# Nanobody variants against a bacterial acyl carrier protein

A serine at the start of a helix, the residue that normally bears the phosphopantetheine arm, marked the site on the target, a bacterial acyl carrier protein. Around it lay a mixture of hydrophobic and charged side chains. The binder was a 125-residue nanobody (VHH). All structures were computed, and calculation rather than measurement decided whether a mutation strengthened, weakened or maintained binding.

Target sequence: MTPQDIREEILDILSDIAPDDDLSELQDDKSFREQMELDSMDFLDIVMELRKRHRIQIPEEDYPNLASMNSTVEYLEPRMKDIQKV

Starting nanobody: QVQLQESGGGLVQAGGSLRLSCTTSGFTSGVYILSWFRQAPGEEREFVGEIMVVLDLTRYADSVKGRFTISRDNAKNTFYLQMNSLKTEDTAVYYCARISFLDRYSGRLSLYDPWGQGTQVTVSS

The predicted pose of the binder on its target:
Amino acid sequence: MTPQDIREEILDILSDIAPDDDLSELQDDKSFREQMELDSMDFLDIVMELRKRHRIQIPEEDYPNLASMNSTVEYLEPRMKDIQKV
Amino acid sequence: QVQLQESGGGLVQAGGSLRLSCTTSGFTSGVYILSWFRQAPGEEREFVGEIMVVLDLTRYADSVKGRFTISRDNAKNTFYLQMNSLKTEDTAVYYCARISFLDRYSGRLSLYDPWGQGTQVTVSS
Repeated sequence: MTPQDIREEILDILSDIAPDDDLSELQDDKSFREQMELDSMDFLDIVMELRKRHRIQIPEEDYPNLASMNSTVEYLEPRMKDIQKV
Repeated sequence: QVQLQESGGGLVQAGGSLRLSCTTSGFTSGVYILSWFRQAPGEEREFVGEIMVVLDLTRYADSVKGRFTISRDNAKNTFYLQMNSLKTEDTAVYYCARISFLDRYSGRLSLYDPWGQGTQVTVSS
């Protein structure tokens, strides 16, 4: 998946988890927490959805990399480069 | 041998505030969740709120949202429950407990380990 494909995938996950938030104005360089009402269970849902959809297991020490769209895409790109968007 | 101990309970008038502390010892590294529960006499243990250690993300029961705040002081190995706008319905024994982050997905009470011994909060009218 390309960086843009990964971005679209993350937006899809976020829209499922936080359907009341308007993601059309999401700023990629700001943290999700600053722009959304993200709680501990929402973050768990993101991690579990990546595992379910793409079989990506994120080590606990890497969770801080999932704080913004930019950092998330940067983290996932080398881990998803051989995965095709369906 | 992680151990948890609550403190800061007491008697307070309705509308008042109280701050509970949960001190940890025997701490291991990793991602886990520290939770506050409460139990009134004759009732089941009720979730109050939680904090995820690494990212400080919180979650609260609807009954306390906007009135209670959880925070932590990593330098003191201590986590706090700030309780504002207290109601008589908040009267209970308050417990802190730990669960691994992934075990939180199921949320079964049997997966929380350890538990503190509890601290009494009494809210008078």

Residues are numbered sequentially along each chain, not by an antibody scheme, and every mutation was in the nanobody. In the starting model, CDR2 lay against the target's serine, S40, and nearby F43. CDR1 met target E60 and Y63, while CDR3 reached target M41, F43, L44, M48 and Y63. Each round was built on and compared with the current lead, initially the starting design.

## 1. M52I and R104M

M52I in CDR2 was paired with R104M in CDR3, and the variant was a far poorer predicted binder. M52 had rested against target F43 and Y63, and R104 against target M41. The variant could not be placed reliably on the target, so its contacts were unknown, and this round did not separate the two mutations. The starting design remained the current lead.

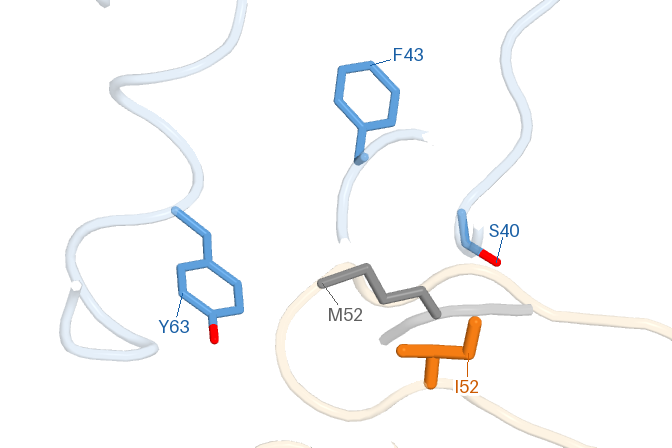
M52I is shown near target S40, F43 and Y63, with the old side chain in gray, the new one in orange and the target's residues in blue. Only one of the repeated predictions is pictured each time, with dashes for its possible hydrogen bonds; a bond that most other predictions lack is treated as absent in the text.

## 2. E50R

The CDR2 charge reversal E50R underperformed by a wide margin in silico and was dropped. E50 had formed a hydrogen bond with target S40, whereas the arginine variant gave no dependable complex. A carboxylate readily accepts a hydrogen bond from serine, and arginine, a longer side chain and a donor, probably could not reproduce that arrangement.

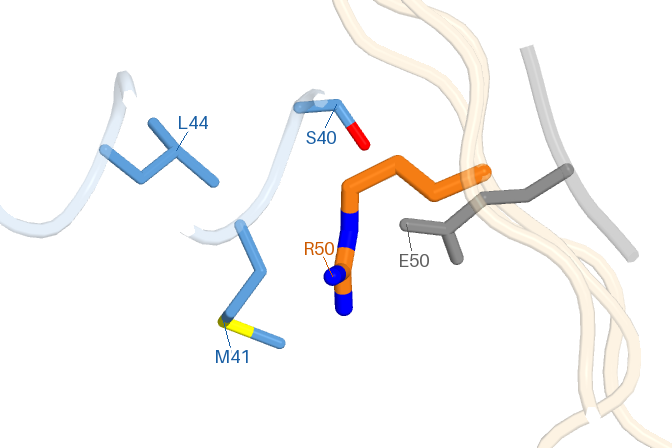
E50R is shown with target S40, M41 and L44.

## 3. L57K

With L57K, also in CDR2, the nanobody was predicted to bind much more weakly. L57 had nestled among target R33, D39, S40 and F43, and no clear binding mode emerged with lysine. A positive charge was probably unwelcome between an aromatic ring and an arginine. The current lead kept its leucine.

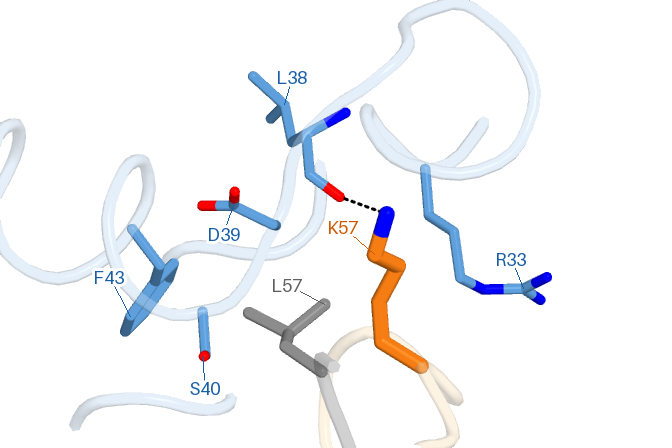
L57K appears among target R33, L38, D39, S40 and F43.

## 4. E50G and D56Y

Two CDR2 mutations, E50G and D56Y, were together strongly disfavored by the calculation, and neither was kept. Glycine removed the side chain that had hydrogen-bonded to target S40, while D56 had only grazed target R33. The lost bond was a plausible cause, but the variant's placement was uncertain and the bulky tyrosine could also have contributed.

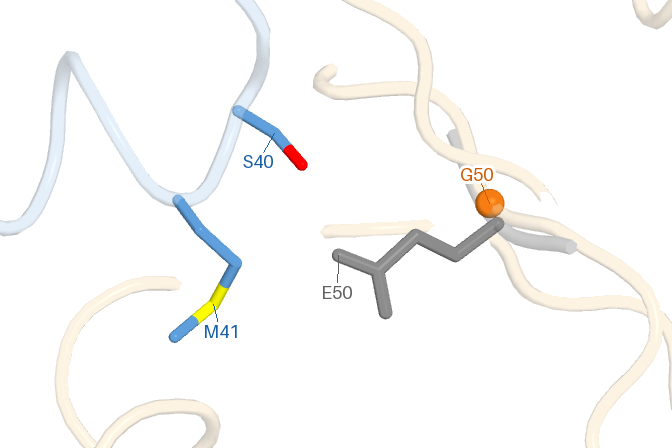
E50G is drawn beside target S40 and M41.

## 5. V54I and L55M

The CDR2 neighbors were changed together, V54I and L55M, and the modelled interface improved. V54 had made no consistent contact, whereas I54 reached target E61 and P64. L55 had touched target F43 and P64, and M55 extended this to Y63 and A67. The extra carbon of isoleucine and the longer, flexible chain of methionine apparently covered this helical surface more fully.

Nearby, nanobody M52 exchanged target Y63 for S40 and L44, and nanobody D56 gained a backbone hydrogen bond with target R33. In CDR1, V31 lost its contact with target Y63 and its backbone hydrogen bond to target E60. The double mutant became the current lead.

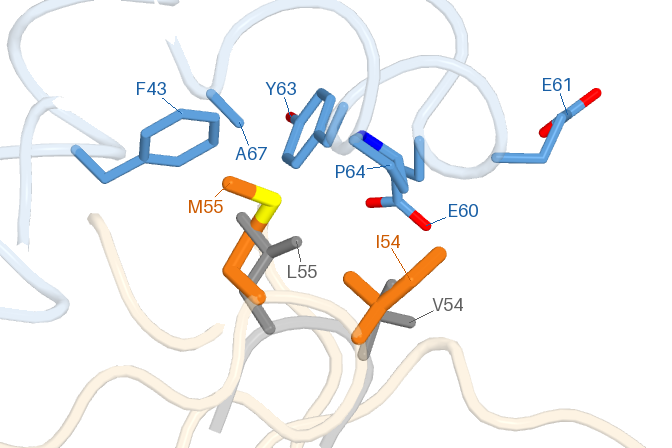
V54I and L55M are shown with target F43, E60, E61, Y63, P64 and A67.

## 6. M55L and F101L

When the reversion M55L was combined with F101L in CDR3, the modelled interface deteriorated sharply. L55 retained target F43 and made a backbone hydrogen bond to R33, but gave up Y63, P64 and A67. Nanobody I54 also lost target E61. L101 kept the phenylalanine's contacts with target E60 and Y63 and added L44. The visible losses clustered around position 55, although the effects of the two mutations could not be separated. Both were discarded.

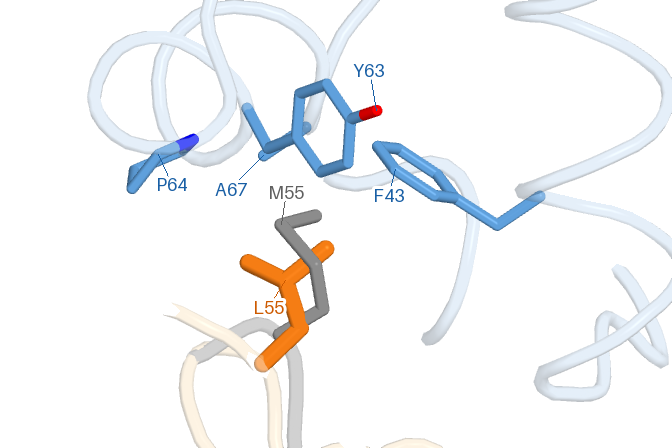
M55L is seen against target F43, Y63, P64 and A67.

## 7. I54V

Made alone, the reversion I54V gave a poorer predicted binder. Valine still touched target P64 but fell short of E61, and nanobody M55 lost target P64. Nanobody V31 and M52 recovered the contacts they had lost in round 5, with M52 releasing target S40 and L44. Isoleucine therefore contributed in its own right, perhaps by influencing how the whole loop sat, and it stayed in the current lead.

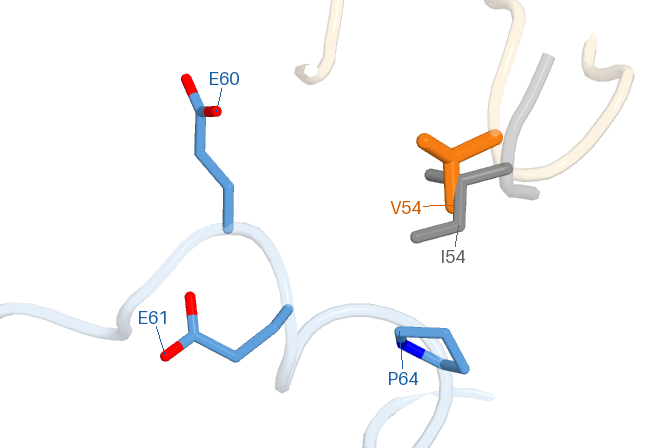
I54V is shown next to target E60, E61 and P64.

## 8. E50Y and M52W

E50Y and M52W put two aromatic residues into CDR2, and the variant heavily underperformed in silico. E50 had touched and hydrogen-bonded to target S40, while M52 had fitted against target S40, F43 and L44. The variant had no trustworthy bound structure. Crowding around the serine seemed a likely explanation, though either ring could have been responsible, and neither was retained.

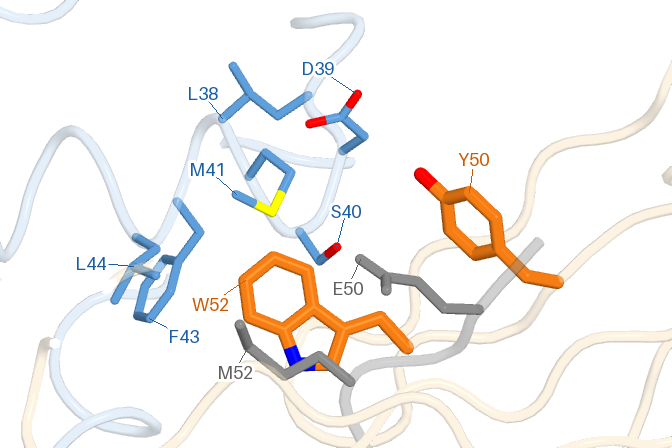
E50Y and M52W are drawn with target D39, S40, M41, F43 and L44.

## 9. F101P

F101P, in CDR3, was favored by the calculation and entered the current lead. Proline lay against target E60 and Y63, just as phenylalanine had, so the contacts did not explain the gain. Proline restricts the backbone and may have held the loop in a suitable shape. A large aromatic ring was evidently not required here.

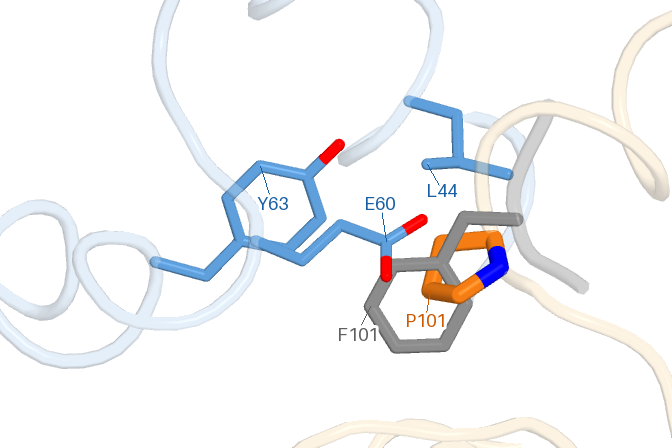
F101P appears beside target L44, E60 and Y63.

## 10. M55L and P101I

A variant carrying M55L and P101I was predicted to bind far more weakly and was set aside. L55 kept methionine's contacts with target F43, Y63 and P64 and added a backbone hydrogen bond to R33. I101 touched target L44 as well as E60 and Y63. Nothing in these contacts accounted for the drop, which may have reflected the loss of proline's rigidity, methionine's adaptable shape, or both.

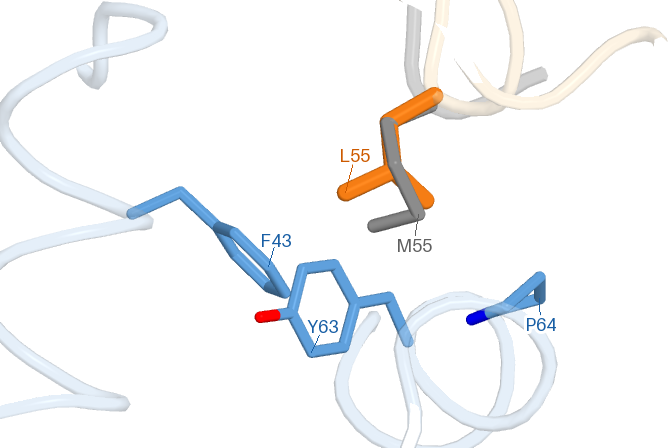
M55L is shown with target F43, Y63 and P64.

## 11. L57Q and L102I

L57Q in CDR2 together with L102I in CDR3 produced a much poorer predicted binder. L57 had lain against target R33, S40 and F43, and L102 had made a backbone hydrogen bond to target E60. The new contacts could not be established. As in round 3, a polar replacement for L57 may have suited the aromatic surface badly, although L102I could have shared the blame. The current lead was unchanged.

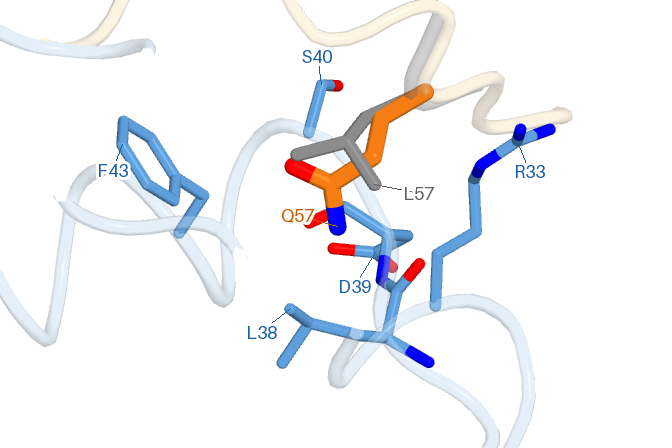
L57Q is shown near target R33, D39, S40 and F43, with the variant laid onto the earlier design's pose.

## 12. R59Y and P101R

R59Y in CDR2 and P101R in CDR3 were tried together, and the calculation strongly disfavored them. R59 had formed a salt bridge with target D39 and touched M41, while P101 had met target E60 and Y63. No convincing complex was obtained. Losing the charge pair or loosening CDR3 could each have mattered, and adding an arginine near an acidic patch did not rescue the variant. Neither mutation was carried forward.

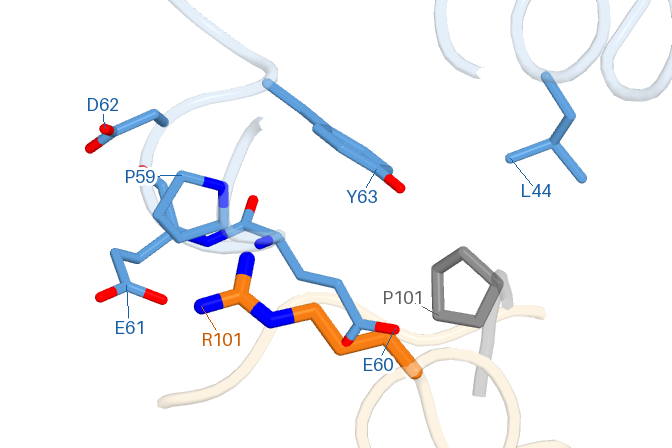
P101R is shown near target L44, E60, E61, D62 and Y63, with the variant superimposed on the earlier design's pose.

## 13. M52W and D56Y

Combining M52W with D56Y made the modelled interface deteriorate severely, and the pair was dropped. M52 had occupied the space beside target S40, F43 and L44, whereas D56 had made only glancing contact with target R33. The variant's position on the target was unresolved. Tryptophan may have been too large for that space, but neither mutation was tested alone.

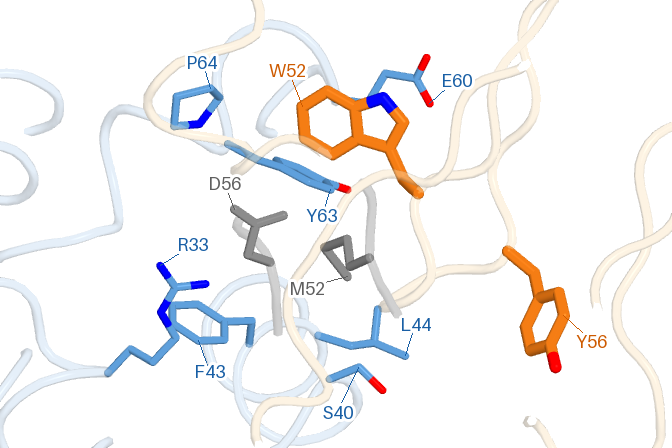
M52W and D56Y appear with target R33, S40, F43, L44 and Y63.

## 14. M55F and P101L

M55F with P101L greatly underperformed the current lead in silico. F55 touched target F43, P64 and A67 and made a backbone hydrogen bond to R33, but lost Y63. L101 lay against target L44 and Y63, with a backbone hydrogen bond to E60, and nanobody L57 picked up target D39. These additions apparently did not make up for a less adaptable side chain at 55, a freer backbone at 101, or both. M55 and P101 stayed.

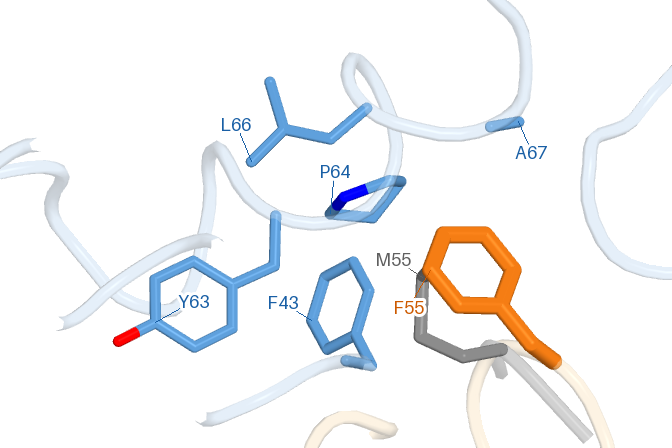
M55F is drawn among target F43, Y63, P64, L66 and A67.

## 15. M52I

M52I, this time on its own, was predicted to bind much more weakly and was not kept. Methionine had contacted target S40, F43 and L44, while the isoleucine variant could not be positioned with any certainty. The two residues are similar in size and both hydrophobic, so shape was the likely difference: isoleucine branches next to the backbone and has less reach. This mutation alone might also have explained round 1.

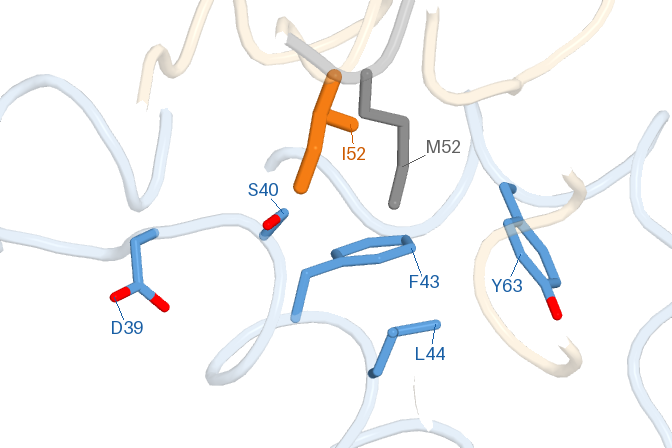
M52I is seen with target D39, S40, F43, L44 and Y63.

## 16. M55I and P101L

Pairing M55I with P101L yielded a far poorer predicted binder. M55 had covered target F43, Y63 and P64, and P101 had adjoined target E60 and Y63, but the variant offered no reliable structure for comparison. It echoed rounds 10 and 14, where replacing both residues was also costly, without showing how the cost was divided. The current lead stood.

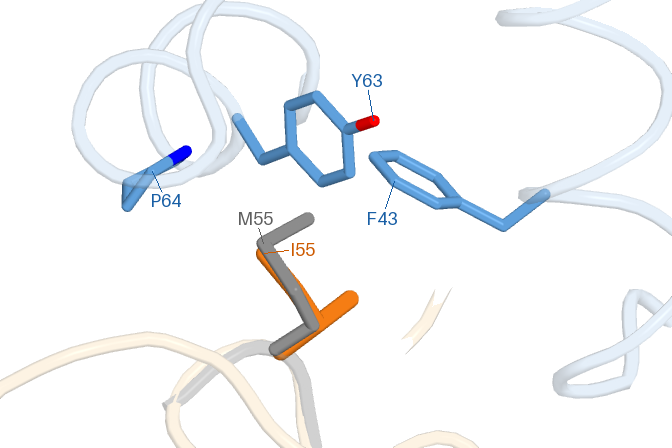
M55I is shown beside target F43, Y63 and P64.

## 17. M55N

The single mutation M55N was disfavored by the calculation, so methionine remained. Asparagine made a backbone hydrogen bond to target R33 but lost the contacts with F43, Y63 and P64, presumably being too short and polar for that patch. The penalty was smaller than in rounds 10, 14 and 16, which hinted that replacing P101 had contributed to those larger drops.

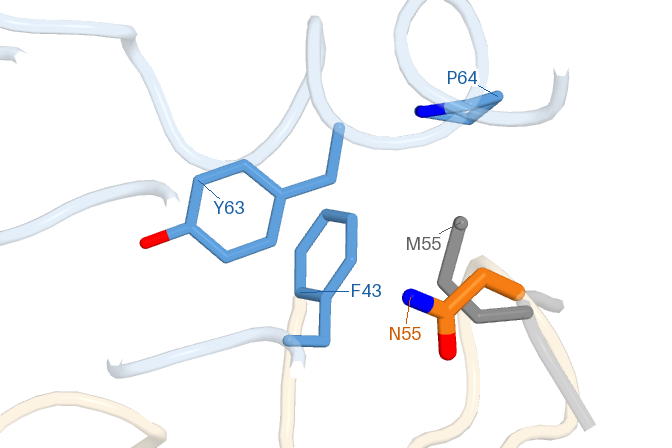
M55N appears with target F43, Y63 and P64.

## 18. L102E and R104M

With L102E and R104M, both in CDR3, the nanobody was predicted to bind more tightly and became the current lead. E102 preserved the backbone hydrogen bond to target E60, lay against M48 and E60, and formed a salt bridge with target R51. It also brought its negative charge close to that of E60. M104 kept the arginine's contact with target M41 but not L44.

Elsewhere, nanobody M52, L57 and P101 gained target Y63, D39 and L44, respectively. Nanobody R59 lost its salt bridge to target D39, and E50 kept only its hydrogen bond to target S40. The new charge pair plausibly outweighed these costs, but neither mutation could be credited separately.

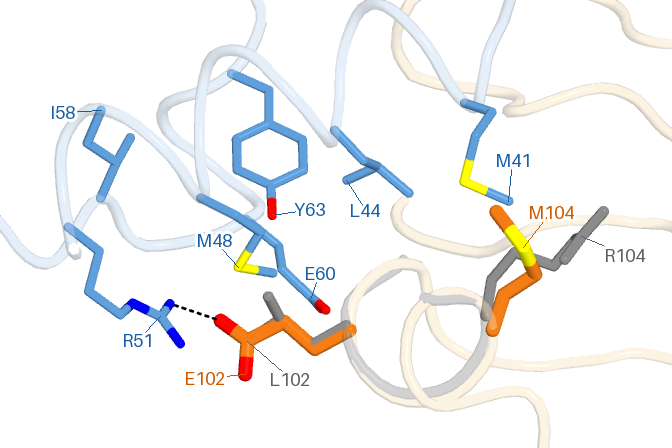
L102E and R104M are shown with target M41, L44, M48, R51 and E60.

## The resulting design

The best design overall carried V54I, L55M, F101P, L102E and R104M. It was a far better predicted binder than the start, and its interface was modelled with confidence.

Final sequence: QVQLQESGGGLVQAGGSLRLSCTTSGFTSGVYILSWFRQAPGEEREFVGEIMVIMDLTRYADSVKGRFTISRDNAKNTFYLQMNSLKTEDTAVYYCARISPEDMYSGRLSLYDPWGQGTQVTVSS

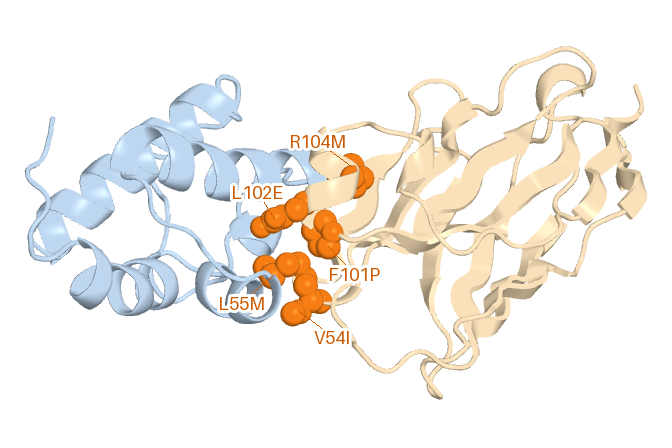
The whole final complex is shown with the target in pale blue, the binder in pale orange and the side chains that differ from the start as orange spheres.

## What this target wants from a binder

Around target S40 and F43, the predictions favored a closely fitted CDR2, with a hydrogen-bond acceptor at E50, a flexible, unbranched hydrophobic chain at M52 and a nonpolar side chain at L57. In the final model, nanobody T58 also made a backbone-to-backbone hydrogen bond with target S40, and nanobody D56 formed a salt bridge with target R33. Toward target Y63 and P64, the calculation preferred hydrophobic residues with enough reach: isoleucine over valine at 54, and methionine at 55.

In CDR3, the predictions favored proline at 101 and the combination of E102, facing target R51, with M104, against target M41. Nanobody Y105 covered target M41, L44 and M48 and hydrogen-bonded to D45, although it was never varied.

The changes most clearly disfavored were a positive charge at nanobody position 50 or 57 and isoleucine at 52, followed by a short polar residue at 55. New aromatic rings in CDR2 also fared badly, but were seen only in double mutants. Extra contacts alone did not ensure a better predicted binder, and side-chain shape and backbone restraint appeared to matter as well.